# Mutating a minibinder against a Vibrio SHOCT domain-containing protein

The target is a SHOCT domain-containing protein from Vibrio, or possibly one domain of it: MRKLLSVSLVALLVGCSTKPSHVGEPVHTKDGDEFSIQQVENGFTVAGHYSEYQFVRSSRDGFAGCTNLINNAAKEYAANNGESVSLPKWEDVTVIDHGRDIITAVMNVNCEYTYEYTNASKSTSKVSDLNSLVDLYERGLLTESEFSKAKSKLLEN

The starting design is a 67-residue minibinder: PLLFGGNFNKKTLYMLEDFLLNMADTGTYDEEIMEDVREAIAFAKENGYTEEYRRLREALEIFEAAQ

The two are predicted to dock like this:
Amino acid sequence: MRKLLSVSLVALLVGCSTKPSHVGEPVHTKDGDEFSIQQVENGFTVAGHYSEYQFVRSSRDGFAGCTNLINNAAKEYAANNGESVSLPKWEDVTVIDHGRDIITAVMNVNCEYTYEYTNASKSTSKVSDLNSLVDLYERGLLTESEFSKAKSKLLEN
Amino acid sequence: PLLFGGNFNKKTLYMLEDFLLNMADTGTYDEEIMEDVREAIAFAKENGYTEEYRRLREALEIFEAAQ
């Protein structure tokens, strides 16, 4: 008796609050930091909010911490999509806003970066596709003409 | 001697803000840092880093009041 109520309740919750899980919404980390990811052409943008206690101010440490936050998120997100990205150094990451609270001594940094998928993933994908094409040809499923034509198309940009 | 060798950008301007505010908090003074601060303020104004200029000016006022 897997109840229609159980299925209906799940469907209603999903239907009424169907939202992308991590796209366009903040994700909270174990350390209380936050990030969000926005799809763009051939990549994605990660925006992060990083906090740490700083008795003595170091904007550099804050910028590096925020960079590590969004680089870790970007690496994981790209890997989940079967892709790779180059990771910027903190010097190249955009800092939107930052400051240390006078009372709490907490340094807050908002940063962002637009990550591009690397050609290494595309090259690996092309090699996988080429291997598949060769397999079809060796099994006699393609004529020599069809194989040559498909190979040429696969290797063009 | 310049801490950054005259290679200022948005991020190095904030490092100088840090030095100013930390010196204000501790009641210390470093003339080499102050030379860099004066040059950084001029750089920020000349290159249109308006927010960074405003923040540096504010930090300088805080530091001077703490002396």

The site on the target combines helical residues (Ser59, Arg60, Phe63, Trp90, Glu91), strand residues (Val95, Asp97, His98, Arg100) and loop residues (Val56, Arg57, Ser58, Val93). It offers aromatic surfaces, charged side chains and backbone groups available for hydrogen bonding. The binder meets it mainly with helix 1.

All structures and binding outcomes here are computed predictions, not laboratory measurements. Each mutant is made from, and compared with, the best design so far, called the current lead.

## Phenylalanine 19 to lysine, glutamate 39 to alanine, isoleucine 62 to alanine

These binder residues sit in helices 1, 2 and 3 respectively, and none keeps steady contact with the target. With the three mutations, predicted binding falls far below that of the starting design, and no reliable bound arrangement emerges. Losing hydrophobic bulk may weaken the binder's own fold, but the contacts offer no explanation.

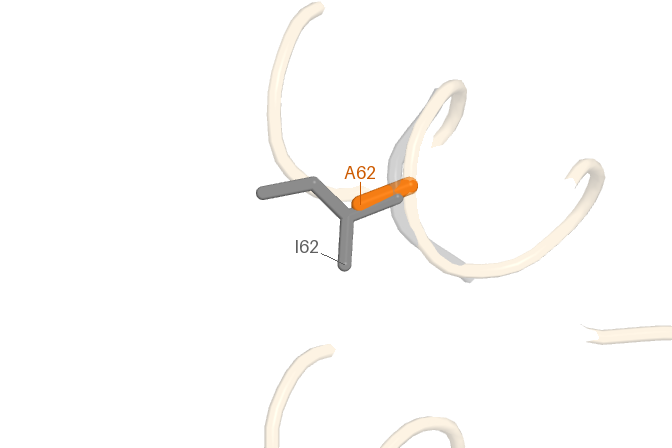
Isoleucine 62 to alanine, overlaid on the earlier pose, with the old side chain gray and the new one orange; target residues, blue in close-ups, are too distant to appear here. In every panel, a dashed line is a polar contact in that particular model; some don't hold up in repeat predictions, and the text doesn't count them.

## Lysine 11 to arginine, aspartate 25 to glutamine, arginine 55 to glutamate

In binder helix 1, Lys11 lies against the target's Phe63, Trp90 and Glu91 and hydrogen-bonds to the backbone of Glu91 and Val93. Binder Asp25 forms salt bridges with target Arg57 and Arg100, while Arg55, in binder helix 3, hydrogen-bonds to the backbone of target His98.

Once these mutations are made, the binder is expected to grip far more loosely than the current lead, and its placement becomes uncertain. Reshaping the lysine's tip, neutralizing the aspartate and reversing the arginine's charge could each contribute.

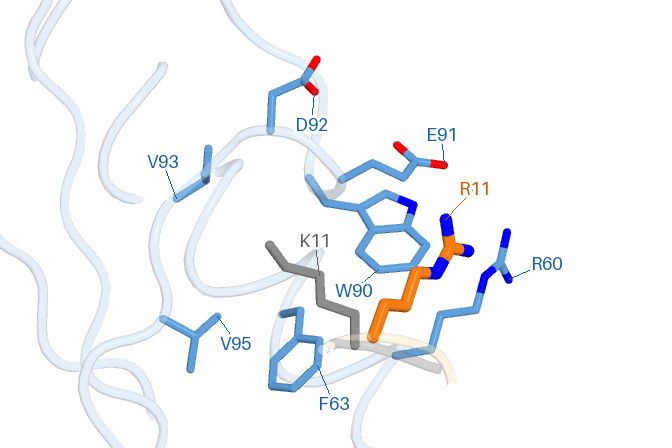
Lysine 11 to arginine, overlaid on the earlier pose, near target Phe63, Trp90, Glu91 and Val93.

## Tyrosine 14 to histidine, aspartate 18 to glutamate, arginine 55 to serine

On helix 1, binder Tyr14 rests on target Phe63 and His98. Binder Asp18 nestles against target Arg57, Ser58 and Ser59, hydrogen-bonding to Ser59's side chain and backbone, and binder Arg55 reaches the target's His98 backbone.

With these mutations in place, the modelled binder plausibly binds far worse, and it finds no convincing position. A smaller ring may cover less surface, a longer acid may overshoot Ser59, and serine probably cannot match arginine's reach.

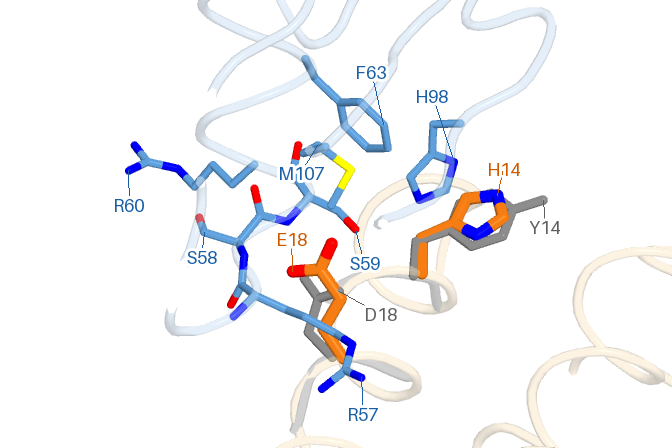
Aspartate 18 to glutamate and tyrosine 14 to histidine, overlaid on the earlier pose, with target Arg57, Ser59, Phe63 and His98.

## Leucine 21 to proline

Leu21, in binder helix 1, leans on target Arg57. Proline here sends predicted binding sharply down from the current lead, leaving no well-defined complex. Proline lacks the backbone NH that a helix needs for its internal hydrogen bonds, so it probably distorts the very helix that faces the target.

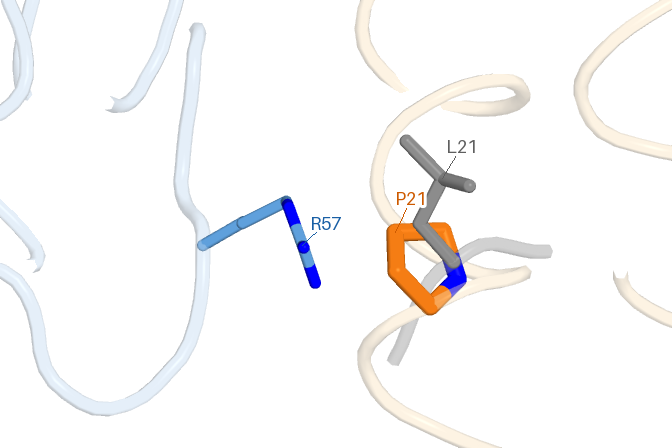
Leucine 21 to proline, overlaid on the earlier pose, beside target Arg57.

## Tyrosine 14 to proline, aspartate 18 to asparagine, asparagine 22 to serine

Binder Tyr14 covers target Phe63 and His98, and binder Asp18 bonds to target Ser59. One turn along helix 1, Asn22 hydrogen-bonds to the backbone and side chain of target Arg57.

After these mutations, the predicted grip is far looser than the current lead's, with no dependable docking. A proline inside the helix is a natural suspect, although the lost charge at 18 and shorter reach at 22 may also matter.

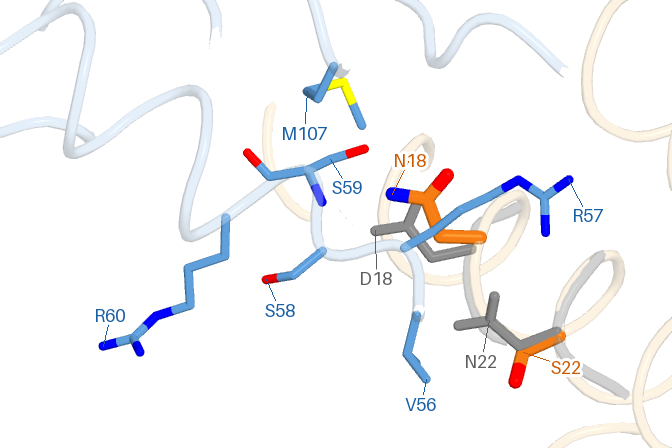
Aspartate 18 to asparagine and asparagine 22 to serine, overlaid on the earlier pose, along target Val56 through Arg60.

## Glutamate 17 to aspartate

Glu17, in binder helix 1, only grazes target His98. With aspartate in its place, the prediction is that the binder binds worse, and its position is no longer clear. So faint a contact hardly explains this. Aspartate favors helices less than glutamate does, which may be the cost.

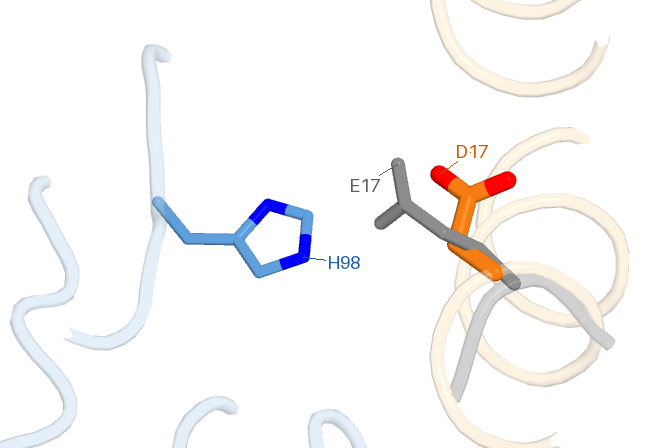
Glutamate 17 to aspartate beside target His98.

## Methionine 34 to isoleucine

Met34 belongs to binder helix 2 and has no lasting contact with the target. Isoleucine here moves predicted binding up, and this mutant replaces the starting design as the current lead. Ile34 does not engage the target either, so the contacts leave the gain unexplained. A stiffer, branched side chain may help the binder's helices fit together.

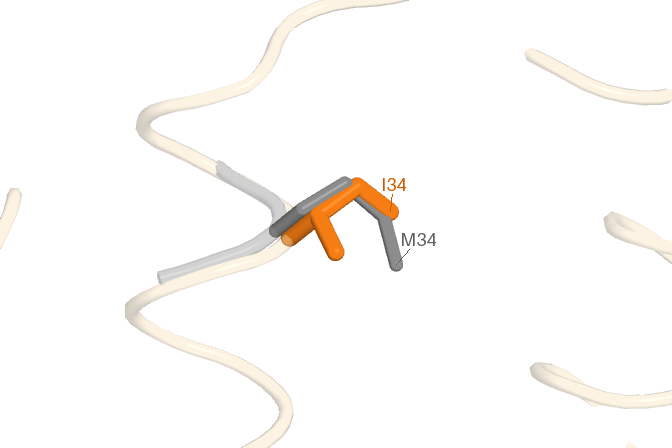
Methionine 34 to isoleucine, with the old binder overlaid on the new pose and no target residue near enough to draw.

## Phenylalanine 19 to glutamate, threonine 26 to leucine, phenylalanine 63 to tyrosine

Phe19 and Thr26 sit in binder helix 1, and the binder's own Phe63 in helix 3. None touches the target consistently. Once they are mutated, the binder is predicted to grip more tightly than the current lead, so all three mutations are carried forward with Ile34.

The new residues also lack steady target contacts. Leucine suits a helix better than threonine, and glutamate might complement the arginine-rich site from a distance, but no single mutation can take the credit.

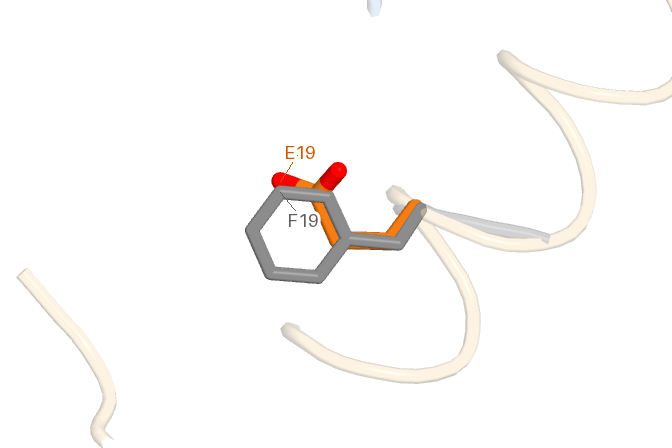
Phenylalanine 19 to glutamate, with no target residue within drawing range.

## Lysine 10 to proline

Lys10 lies at the start of binder helix 1, without a stable target contact. With proline in place, the modelled binder plausibly binds about as well as the current lead, which stays unchanged. Pro10 gains no steady contact. It is probably tolerated, unlike proline at 21, because a helix's first turn does not need the missing backbone NH.

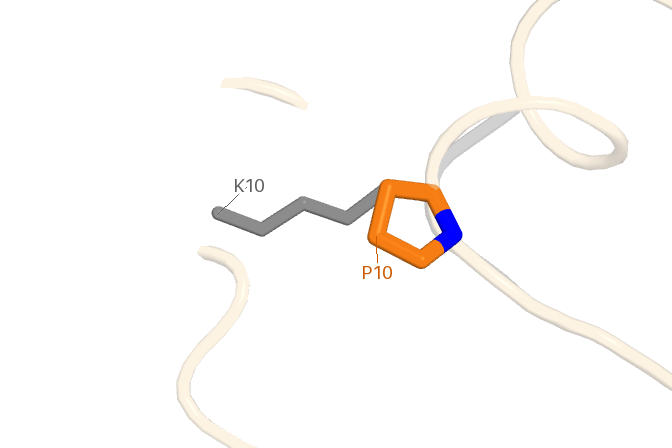
Lysine 10 to proline, with no target residue close enough to show.

## Aspartate 18 to glutamate, leucine 21 to glutamine, arginine 55 to lysine

Binder Asp18 and Arg55 hydrogen-bond to target Ser59 and His98 respectively. In the current lead, binder Leu21 both rests against target Arg57 and makes a backbone hydrogen bond to it.

These mutations take predicted binding far down, and the complex loses definition. The charges at 18 and 55 are preserved, so the likely problem is altered side-chain shape, the loss of leucine's nonpolar surface, or both.

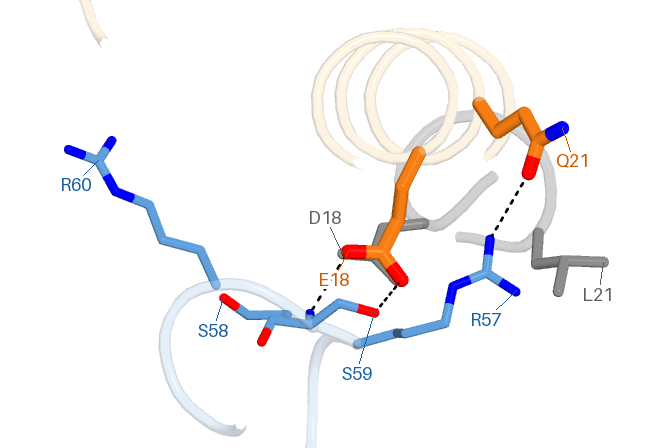
Aspartate 18 to glutamate and leucine 21 to glutamine, alongside target Arg57, Ser58, Ser59 and Arg60.

## Asparagine 22 to aspartate

Binder Asn22 now touches target Val56 as well as Arg57, and keeps its hydrogen bonds to the latter. Once it becomes aspartate, the expected grip is much looser than the current lead's, with no trustworthy placement.

An acid beside an arginine looks attractive, but aspartate gives up the amide NH2 that can donate a hydrogen bond to a backbone carbonyl. This position may need that donor more than it needs a charge.

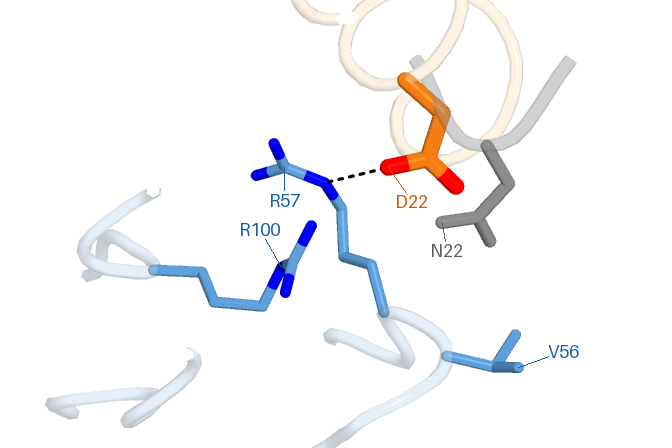
Asparagine 22 to aspartate near target Val56, Arg57 and Arg100.

## Lysine 10 to proline, threonine 12 to valine, leucine 13 to phenylalanine

These residues flank Lys11 early in binder helix 1, and none has a persistent target contact. With all three mutations in place, the binder is predicted to bind better, and it becomes the current lead.

The new side chains make no steady contacts themselves. Nearby, binder loop residue Asn9 gains a hydrogen bond to the target's Glu91 backbone, while binder Lys11 loses one to the Trp90 backbone. The start of the helix may have settled differently. Proline alone made little difference, suggesting that Val12, Phe13 or the combination matters.

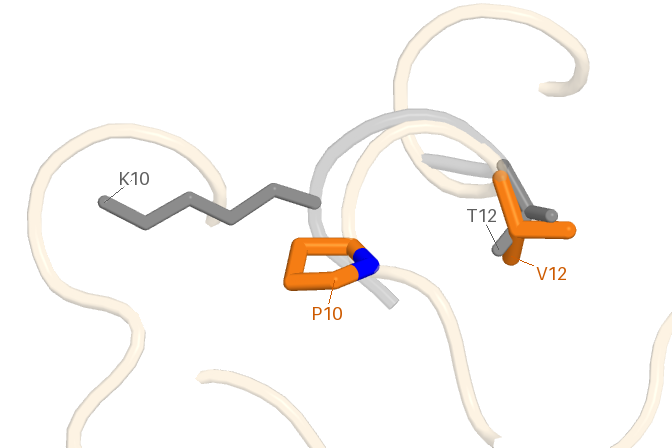
Lysine 10 to proline and threonine 12 to valine, with no target residue near enough to appear.

## Leucine 56 to methionine

Leu56 follows Arg55 in binder helix 3 and has no regular contact with the target. Methionine here puts predicted binding far below the current lead's. Met56 makes no steady contact either, but the bond from binder Asn9 to target Glu91 disappears. Altered internal packing may be felt at the interface, though the contacts hardly account for so large a drop.

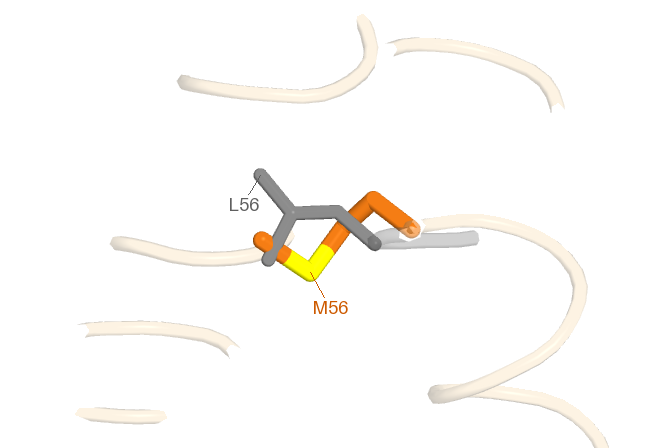
Leucine 56 to methionine, with the target too distant to draw.

## Leucine 3 to glutamate, aspartate 25 to phenylalanine, arginine 38 to leucine

Binder Asp25 pairs with target Arg57 and Arg100, whereas Leu3, in a binder loop, and Arg38, in helix 2, have no steady target partner. Once these mutations are made, the binder is expected to hold on more loosely than the current lead.

Binder Phe25 trades the salt bridges for contact with target Phe55, and binder Glu17 and Asp18 now pair with Arg57. Binder Met15 shifts from target Trp90 to target Phe63, Leu21 loses its backbone bond to target Arg57, and Asn22 leaves target Val56. The rearrangement apparently fails to repay what is lost, though any of the three mutations could contribute.

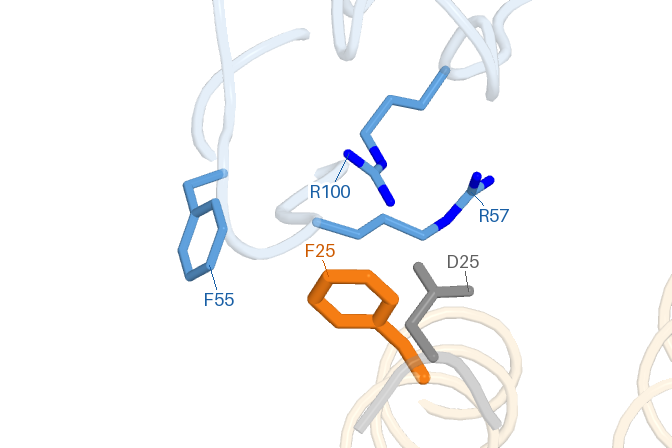
Aspartate 25 to phenylalanine among target Phe55, Arg57 and Arg100.

## Lysine 11 to methionine, aspartate 18 to asparagine, leucine 21 to isoleucine

Binder Lys11 bonds to the target backbone at Glu91 and Val93, while binder Asp18 and Leu21 meet target Ser59 and Arg57. With the replacements in place, the modelled binder plausibly binds much worse and has no clear docking position. Methionine mimics lysine's nonpolar stem but lacks its hydrogen-bonding tip. That loss may compound the missing charge at 18 and altered branching at 21.

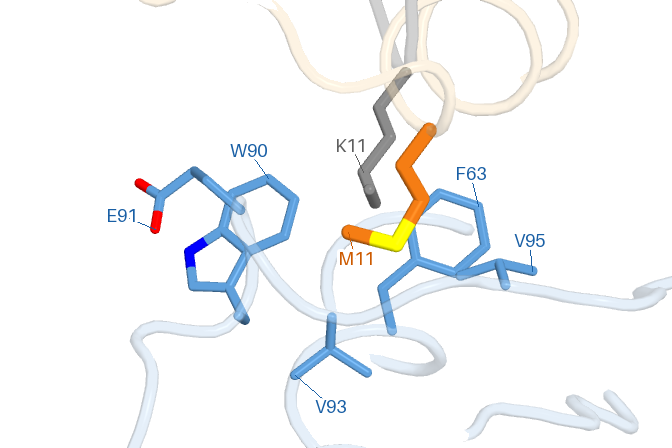
Lysine 11 to methionine beside target Phe63, Trp90, Glu91, Val93 and Val95.

## Asparagine 9 to aspartate, asparagine 22 to aspartate, valine 37 to isoleucine

Binder Asn9 and Asn22 hydrogen-bond to the target backbone at Glu91 and Arg57 respectively. Val37, in binder helix 2, has no sustained target contact. For this mutant, computed binding is far down against the current lead, and the bound arrangement is uncertain. Aspartate at 22 was already damaging alone and may suffice to explain this, leaving the other mutations' effects unknown.

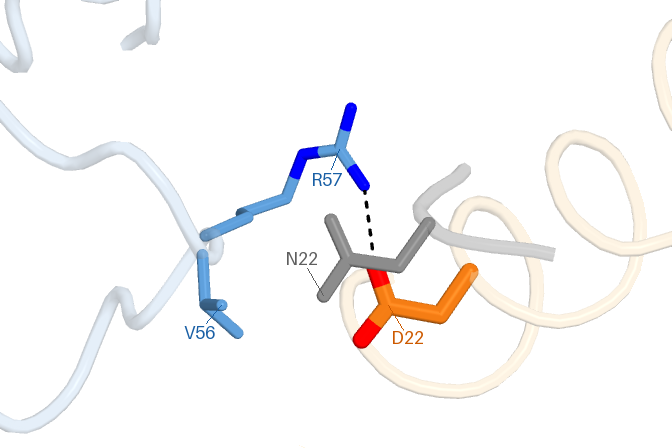
Asparagine 22 to aspartate next to target Val56 and Arg57.

## Lysine 11 to arginine, leucine 21 to methionine, asparagine 22 to glutamine

Binder Lys11 lies across target Phe63 and Trp90, and binder Leu21 and Asn22 both meet target Arg57. After these mutations, the binder is predicted to grip far more loosely than the current lead, without a credible placement. Each swap keeps the chemical class but changes length or shape, which suggests that at least one of these contacts depends on exact geometry.

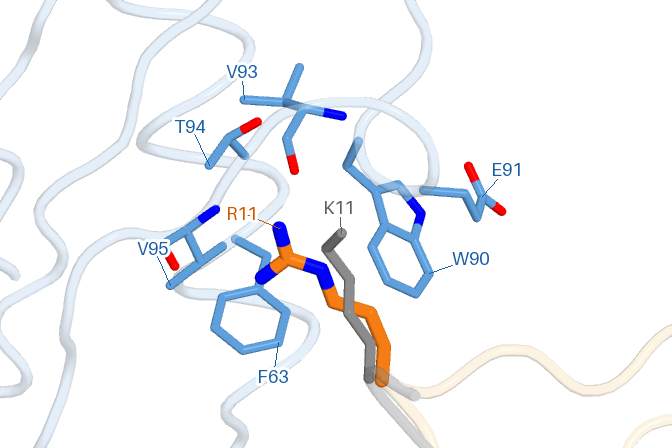
Lysine 11 to arginine, overlaid on the earlier pose, with target Phe63, Trp90, Glu91 and Val93.

## Methionine 15 to phenylalanine, aspartate 18 to glutamate, arginine 55 to lysine

Met15, in binder helix 1, sits against target Arg60 and Trp90. Binder Asp18 and Arg55 bond to target Ser59 and His98. With these mutations in place, the binder is expected to bind far worse than the current lead, and no reliable complex emerges. A rigid ring may fit poorly where methionine can flex. Glutamate at 18 is also suspect, since every mutant carrying it fares badly, although it is never tested alone.

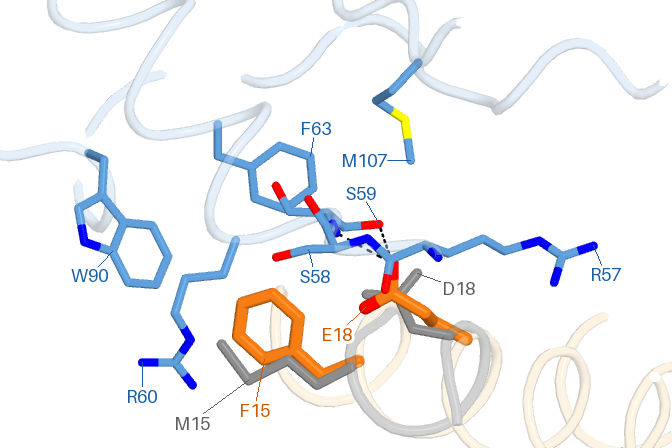
Aspartate 18 to glutamate and methionine 15 to phenylalanine, near target Ser59, Arg60, Phe63 and Trp90.

## The final design

The best design overall carries Pro10, Val12, Phe13, Glu19, Leu26, Ile34 and Tyr63: PLLFGGNFNPKVFYMLEDELLNMADLGTYDEEIIEDVREAIAFAKENGYTEEYRRLREALEIYEAAQ

Its predicted binding is far better than the starting design's, and its interface is modelled with confidence. None of the retained mutations steadily touches the target, so they probably act indirectly, by supporting the residues that do.

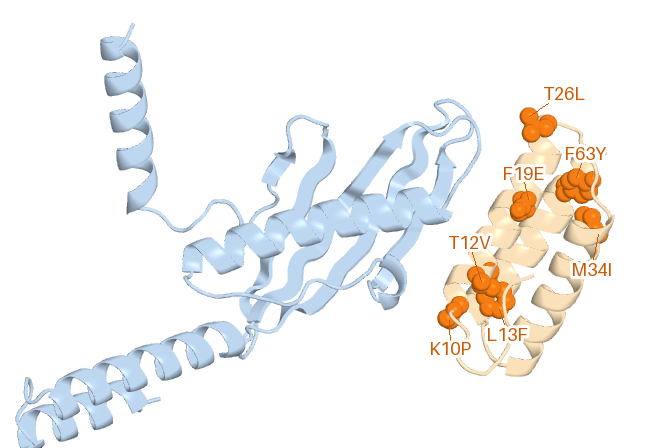
The whole final complex, with the target pale blue, the binder pale orange and side chains that differ from the start as orange spheres.

## What this target wants from a binder

The predictions favor an intact helix that spans the target's aromatic patch and its Arg57 loop. At the patch, the binder uses lysine at 11, with a long stem to lie on target Phe63 and Trp90 and a tip to bond to the backbone. An aromatic tyrosine at 14 covers target Phe63 and His98, and a flexible, nonpolar methionine at 15 meets target Arg60 and Trp90.

At the loop, the favored binder residues are a short acid at 18 for target Ser59, leucine at 21 and a neutral amide at 22 for target Arg57, and an acid at 25 for target Arg57 and Arg100. Binder Asn9 and Arg55 add hydrogen bonds to the target backbone. Most of these positions are mutated only in groups, so their individual needs remain inferences.

The predictions argue against proline in the middle of helix 1, aspartate at 17 or 22, and methionine at 56. They also warn against assuming that a conservative swap at the interface is safe. They favor keeping the contact residues and tuning the scaffold around them, checking each change, since even a residue with no steady target contact can shift predicted binding a long way.